The target is the mitochondrial inner membrane protein Mpv17-like from Comatulida, possibly a single domain of it.

Target sequence: MRPLQLYLHLLKTHPYKTQATVTGGLFLISDIISQQLIEKKGLKSHDFIRTLRQTAVGFIITGPLIYKYYKTLEKFVGGHVMVQPIKKMIIDQTLFAPSYICMYFAVIGYTSGMDTTQVKEKLQKDFKSTMIMNWKVWPFVQICNFYFIPLQHRAITTNSVAVIWNTYLSWKANAVKNDDVTSQ

Starting binder sequence: SKEEEIKERIENLIEFVKQVAFLMEIVKDFAGDADEEFKEPLKSPQSIGLKLVAEIVTEELEDILEELEEEQ

Modelled complex:
């Protein structure tokens, strides 16, 4: 069985496990690229615990969460077929993205040893600028996702774009702190 | 059965609303002070999204009501 055919079969039969595994793998790859190619750490300086944390977040939280979220949007957002993606994008960028950014920073913060006060201070400093940057890029990405990508692939597509976007931003900034693990 | 389908639709809708409420609670708990410039009445991004969710919920409830009336 070719790898693509196996992927499609597993996606039909075990959608949450497949989404979790693929997303975990994508976050693993993203962190390796970030540390080795963008931050230029080399193998001796590579933070393996950071890589494990990113992989675990993708596998346990991000993959299943985003897949369930896209299913919920598809189930309840109705109307004309040309208008539905716009409604989905509005909900995505006004409700889900702010909540996900808060949740992601909290999870990364707590698993890195921060307490609640430190997590809130980080969000107080960075939330507005992160949301503004998100809104410059992601509405276009999500409109394309909702118009052109079948439901079962939307979470993986979003997470694949996030890998590329986070890598690109790290390359451009070069001075971004190591605490910035994924883009939003 | 038809009654089981309607019950399931209503239960799913309640869960959808609960999920949206939970998402907004997370933003309030962790980023509430940091987004004070977004707290302007009637202009916050969250208020736009919540109005759209309310429209979606209303449309689904109206559809369920129409299906119940058709059985008469």
């Amino acid at each position: 069985m070719r790898p693509l055919q196996l992927y499609l079969h597993l996606l039909k039969t075990h959608p949450y496990k497949t989404q979790a595994t693929v997303t975990g793998g994508l976050f693993l790859i993203s962190d390796i690229i970030s540390q080795q190619l963008i931050e230029k750490k080399g193998l001796k300086s590579h933070d393996f615990i950071r890589t494990l944390r990113q992989t675990a977040v993708g596998f346990i939280i991000t993959g299943p969460l985003i897949y369930k979220y896209y299913k919920t949007l598809e189930k309840f957002v109705g109307g004309h077929v040309m208008v539905q993606p716009i409604k989905k994008m509005i909900i995505d960028q006004t409700l889900f993205a702010p909540s996900y950014i808060c949740m992601y920073f909290a999870v990364i913060g707590y698993t890195s040893g921060m307490d609640t006060t430190q997590v809130k201070e980080k969000l107080q400093k960075d939330f507005k600028s992160t949301m503004i940057m998100n809104w410059k890029v992601w509405p276009f990405v999500q409109i394309c996702n909702f118009y052109f990508i079948p439901l079962q692939h939307r979470a993986i597509t979003t997470n694949s774009v996030a890998v590329i976007w986070n890598t690109y931003l790290s390359w451009k900034a070069n001075a971004v702190k190591n605490d910035d693990v994924t883009s939003q | 059965s038809k009654e089981e389908e309607i019950k399931e639709r209503i239960e799913n809708l309640i869960e959808f609303v609960k999920q949206v409420a939970f998402l907004m609670e997370i933003v309030k708990d962790f980023a509430g002070d940091a987004d004070e410039e977004f707290k302007e009445p009637l202009k916050s991004p969250q208020s736009i999204g919540l109005k759209l969710v309310a429209e979606i919920v209303t449309e689904e409830l109206e559809d369920i009501l129409e299906e119940l009336e058709e059985e008469q």

Every structure and binding change here is predicted by a computational model rather than measured.

Would the F30M replacement hurt the binder's grip on the target? Yes, it is predicted to weaken binding. F30, on the binder's first helix, rests against target residues C102, A106, V119, K120 and L123. With methionine, the model cannot place the binder reliably, suggesting that this largely nonpolar patch needs a broad, rigid ring.

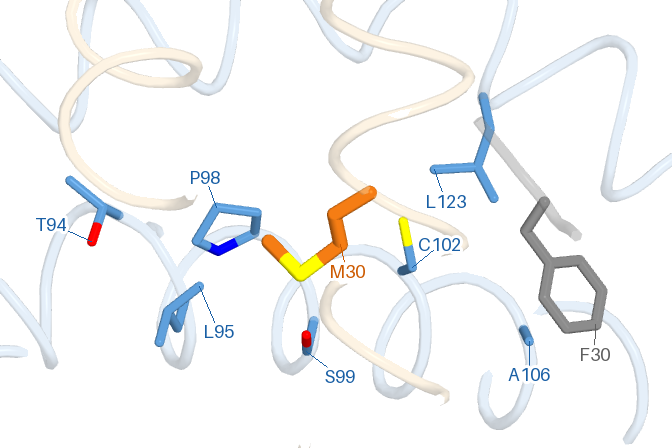
F30M overlaid on the parent's pose, with the old side chain gray, the new one orange and target residues, including C102, A106 and L123, blue. Only one of the repeated predictions is pictured each time, with dashes for its possible hydrogen bonds; the text counts only contacts that most of the models share.

What does L13R do to complex formation? It is predicted to disfavor it. L13, in the same helix, lies against the target's F76, and arginine leaves no dependable pose. A long, charged side chain may be hard to accommodate there.

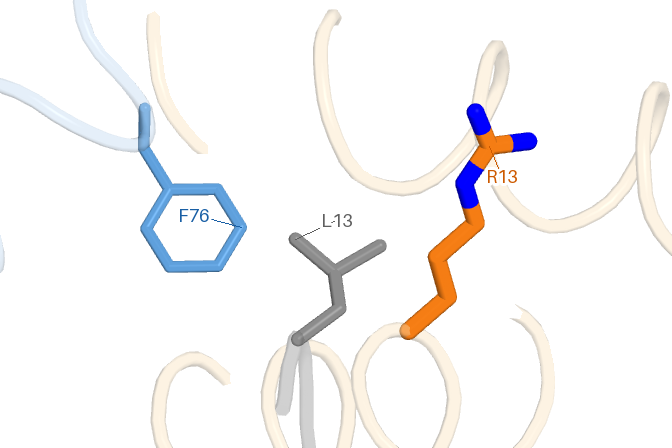
L13R overlaid on the parent's pose, beside target F76.

Is F38L a design we would regret ordering? Probably; predicted binding gets worse. F38, on the second helix, meets the target's W135. The leucine design has no trustworthy placement, perhaps because it gives up contact between aromatic rings.

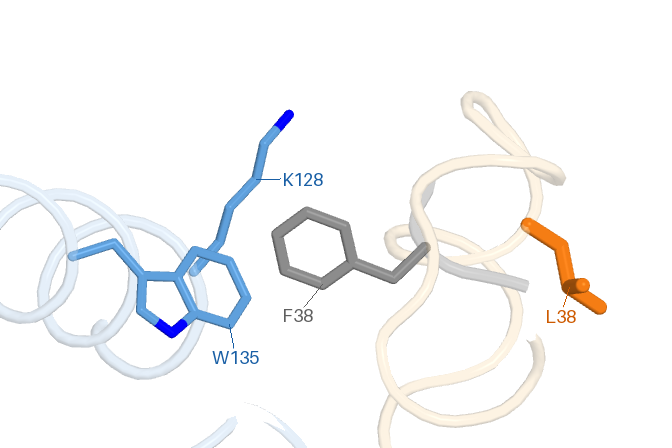
F38L overlaid on the parent's pose, near target K128 and W135.

Would P45M loosen the binder's hold? No, it is predicted to strengthen it greatly. Methionine touches the same target residues as proline, T94 and W135. Elsewhere, binder D35 gains a salt bridge to target K128 and binder F38 reaches target F127, while binder M24 and A34 lose target L95 and Q124, respectively. Removing proline may let the second helix settle better, or methionine may fill the space more fully. This design becomes the parent sequence.

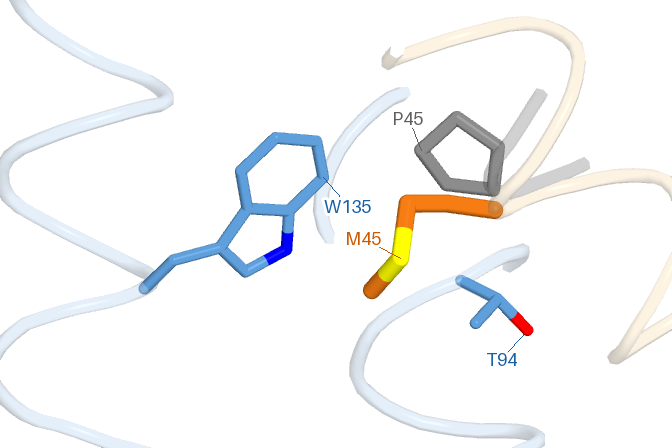
P45M with target T94 and W135.

How does V27H affect complex formation? It is predicted to disfavor it strongly. V27, in the first helix, fits against target P98 and S99, but histidine keeps only P98. Binder F30, D35 and L42 also lose contacts, so the larger, polar ring probably pushes the surfaces apart.

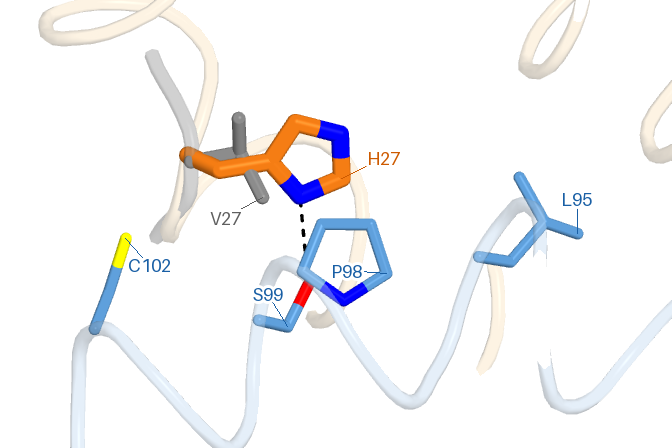
V27H with target L95, P98, S99 and C102.

Would we regret ordering E37F? Probably, since computed binding declines. E37, in the second helix, only grazes the target's K128. Phenylalanine makes fuller contact but cannot complement the lysine's charge as glutamate can, and binder Q46 loses its hydrogen bond to the backbone of target T94. The lost negative charge may be the cost.

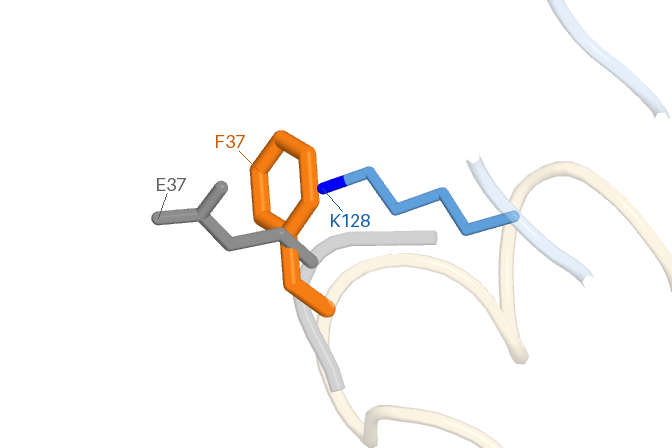
E37F with target K128.

Would Q46M weaken the grip? No, predicted binding holds about steady. Methionine preserves this second-helix position's contact with target L95 but gives up the hydrogen bond to target T94's backbone. That bond seems dispensable, or is offset by a more hydrophobic contact. The parent sequence keeps Q46.

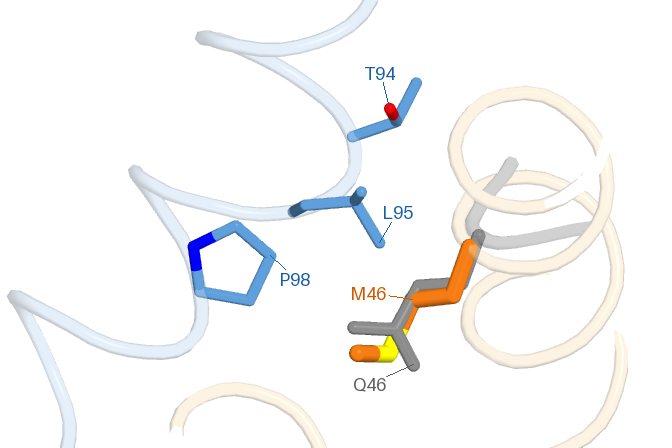
Q46M with target T94, L95 and P98.

What should we expect of L13Q for complex formation? The model favors it. Glutamine touches target F76 as leucine does, while nearby binder F16 gains target Y69, L73 and I91. Binder N12 loses target F76, and Q46 loses its hydrogen bond. Unlike arginine, a neutral, moderately sized polar side chain may let F16 seat more deeply. L13Q joins P45M in the parent sequence.

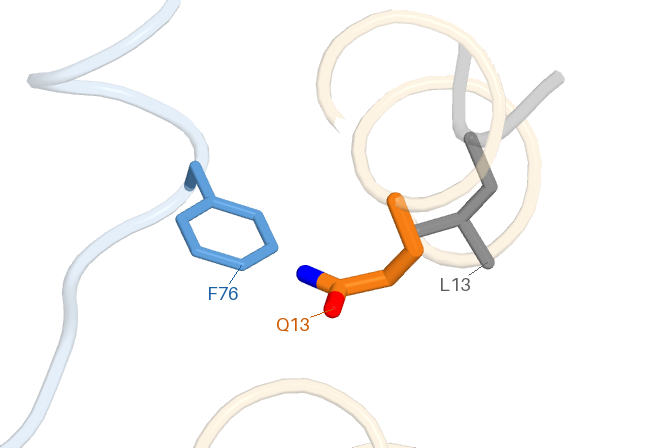
L13Q with target F76.

Is F38I an order we would regret? Probably; binding is expected to suffer. Binder F38 now spans target F127, K128, M131 and W135, whereas isoleucine retains only K128 and W135. Binder L23 and E37 gain contacts, and Q19 loses one. As with leucine, a smaller aliphatic side chain seems unable to substitute for the ring.

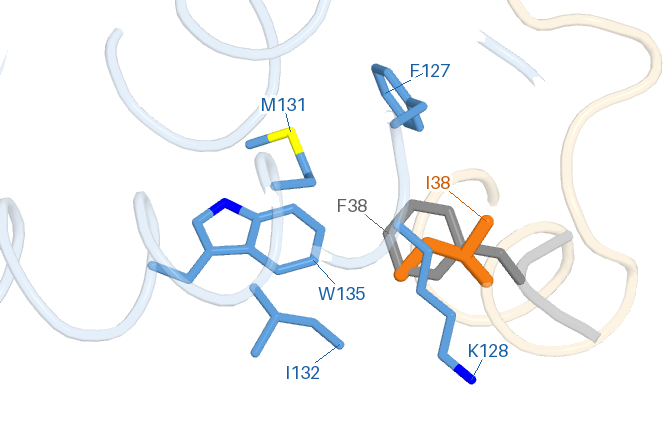
F38I with target F127, K128, M131 and W135.

Would N12D hurt the binder's hold? Yes, the model predicts weaker binding. N12, in the first helix, touches target K75, and aspartate adds a salt bridge to it and a contact with target F76. However, binder F16 loses target Y69, L73 and I91. The new charge pair apparently cannot pay for that hydrophobic packing.

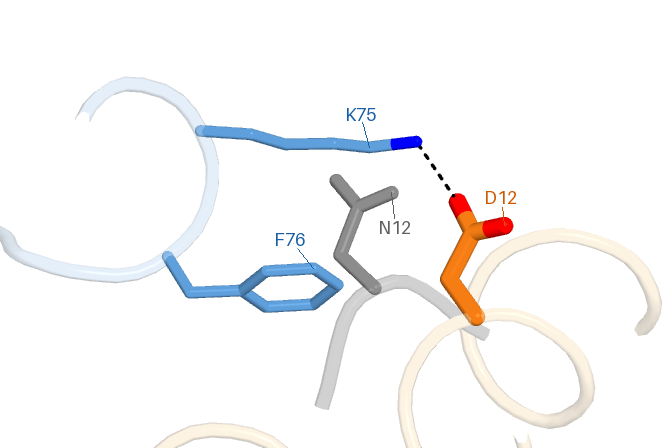
N12D with target K75 and F76.

Does I26V shift complex formation? It is predicted to leave it about the same. I26, in the first helix, contacts target S99; valine keeps that contact and adds target M103. Either branched hydrophobic residue appears adequate, and I26 stays.

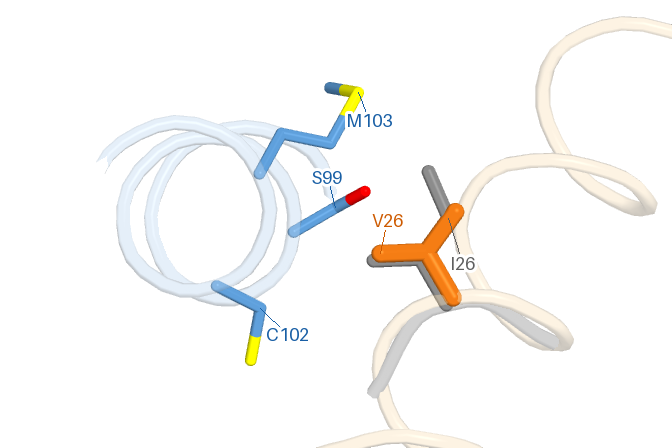
I26V with target S99, C102 and M103.

Would F16I be a regrettable order? Probably, as predicted binding falls. F16 nestles among target Y69, T72, L73, F76 and I91, but isoleucine reaches only F76. Its first-helix neighbors N12, Q13 and Q19 also lose interactions. The ring seems to anchor this whole stretch.

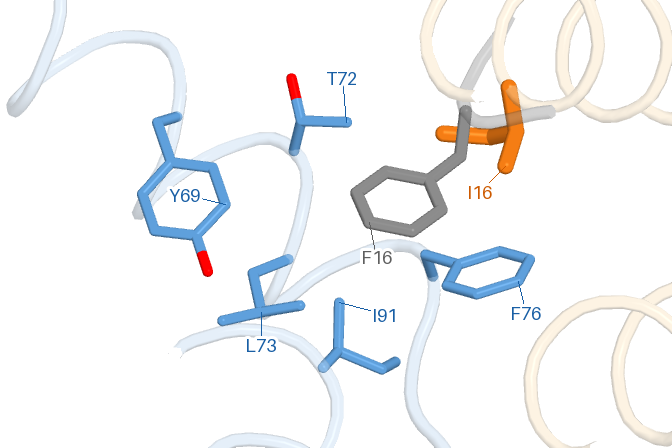
F16I with target Y69, T72, L73, F76 and I91.

Would L23M cost the binder any grip? No, modelled binding improves. L23, in the first helix, touches target F96 and S99. Methionine keeps both and extends to target Y69 and L95, while binder I26 gains target C102 and M103. A longer, flexible chain probably follows this hydrophobic surface better. L23M enters the parent sequence.

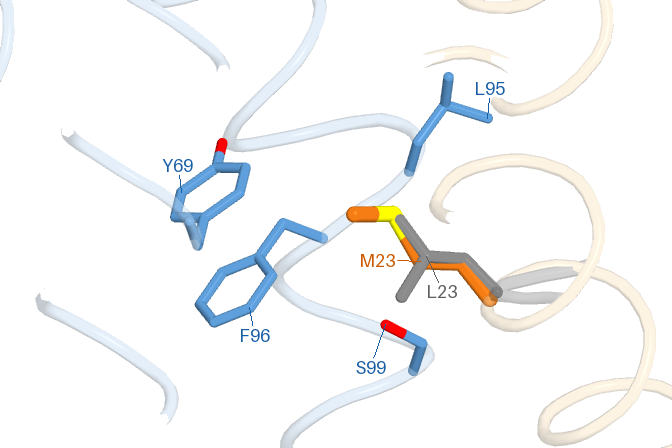
L23M with target Y69, L95, F96 and S99.

How does complex formation fare with G49S? It is predicted to be strongly disfavored. G49, in the second helix, just brushes target T94 and L95. Serine hydrogen-bonds to T94 and presses against L95, but binder N12 trades target K75 for F76, and binder E15 and F16 lose target T72 and Y69, respectively. Even a small side chain here may wedge the binder out of position.

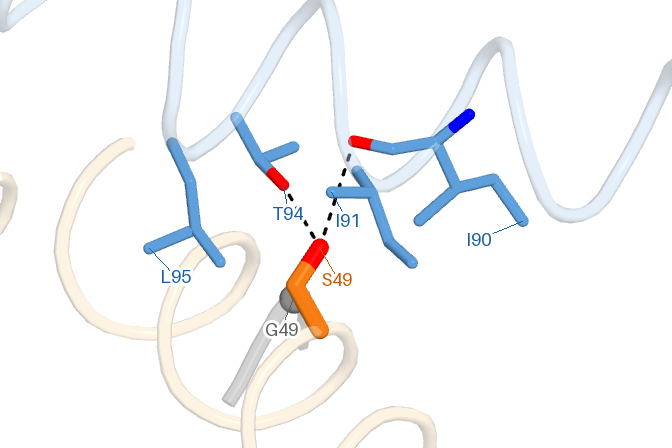
G49S with target I90, I91, T94 and L95.

Would we regret E59D? Not really; predicted binding is essentially unchanged. E59, late in the second helix, makes only glancing contact with target K87, and the shorter aspartate has no consistent partner. Binder I26 also loses target M103, without evident cost. Position 59 seems peripheral, and glutamate stays.

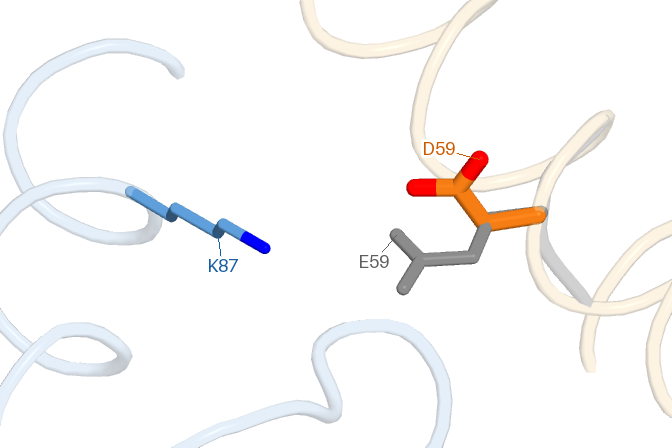
E59D with target K87.

Would Q19L hurt the grip? No, binding is expected to stay about level. Q19 touches and hydrogen-bonds to target T72, whereas leucine merely skims target Y69 and T72, and binder F16 loses Y69. The contacts do not explain why these losses cost so little. Q19 is retained.

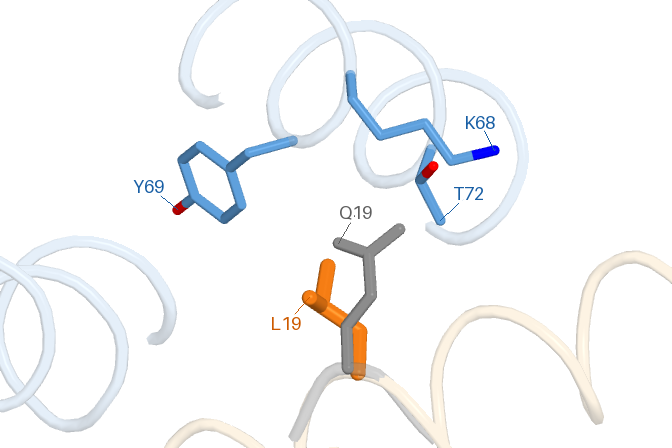
Q19L with target K68, Y69 and T72.

The best design carries P45M, L13Q and L23M. It has a confidently modelled interface and is predicted to bind far better than the starting sequence.

Final binder sequence: SKEEEIKERIENQIEFVKQVAFMMEIVKDFAGDADEEFKEPLKSMQSIGLKLVAEIVTEELEDILEELEEEQ

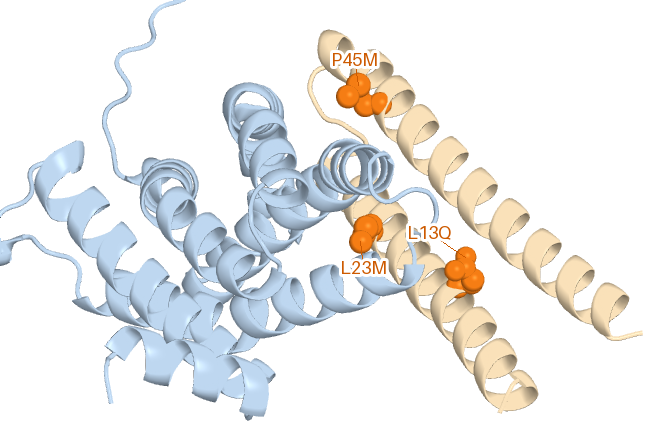
The final complex, with the target pale blue, the binder pale orange and side chains that differ from the start as orange spheres.

So what does this target want from a binder? The predictions favor a broad hydrophobic face with aromatic anchors: F16 against target Y69, L73, F76 and I91; F30 against target C102, A106, V119 and L123; and F38 against target F127, M131 and W135. They favor methionine at binder position 23, reaching target Y69 and L95, and at 45, beside target T94 and W135. Tight spots seem to need small residues, valine at 27 and glycine at 49, while neutral glutamine suits 13 and the acidic E37 is worth keeping near target K128. Binder positions 19, 26, 46 and 59 tolerate the replacements tried.

The predictions argue against replacing the anchoring rings with aliphatic chains, crowding the tight spots or placing arginine at 13. They also discourage adding a salt bridge or hydrogen bond, as with D12 or S49, when it comes at the expense of the packing around the binder's F16.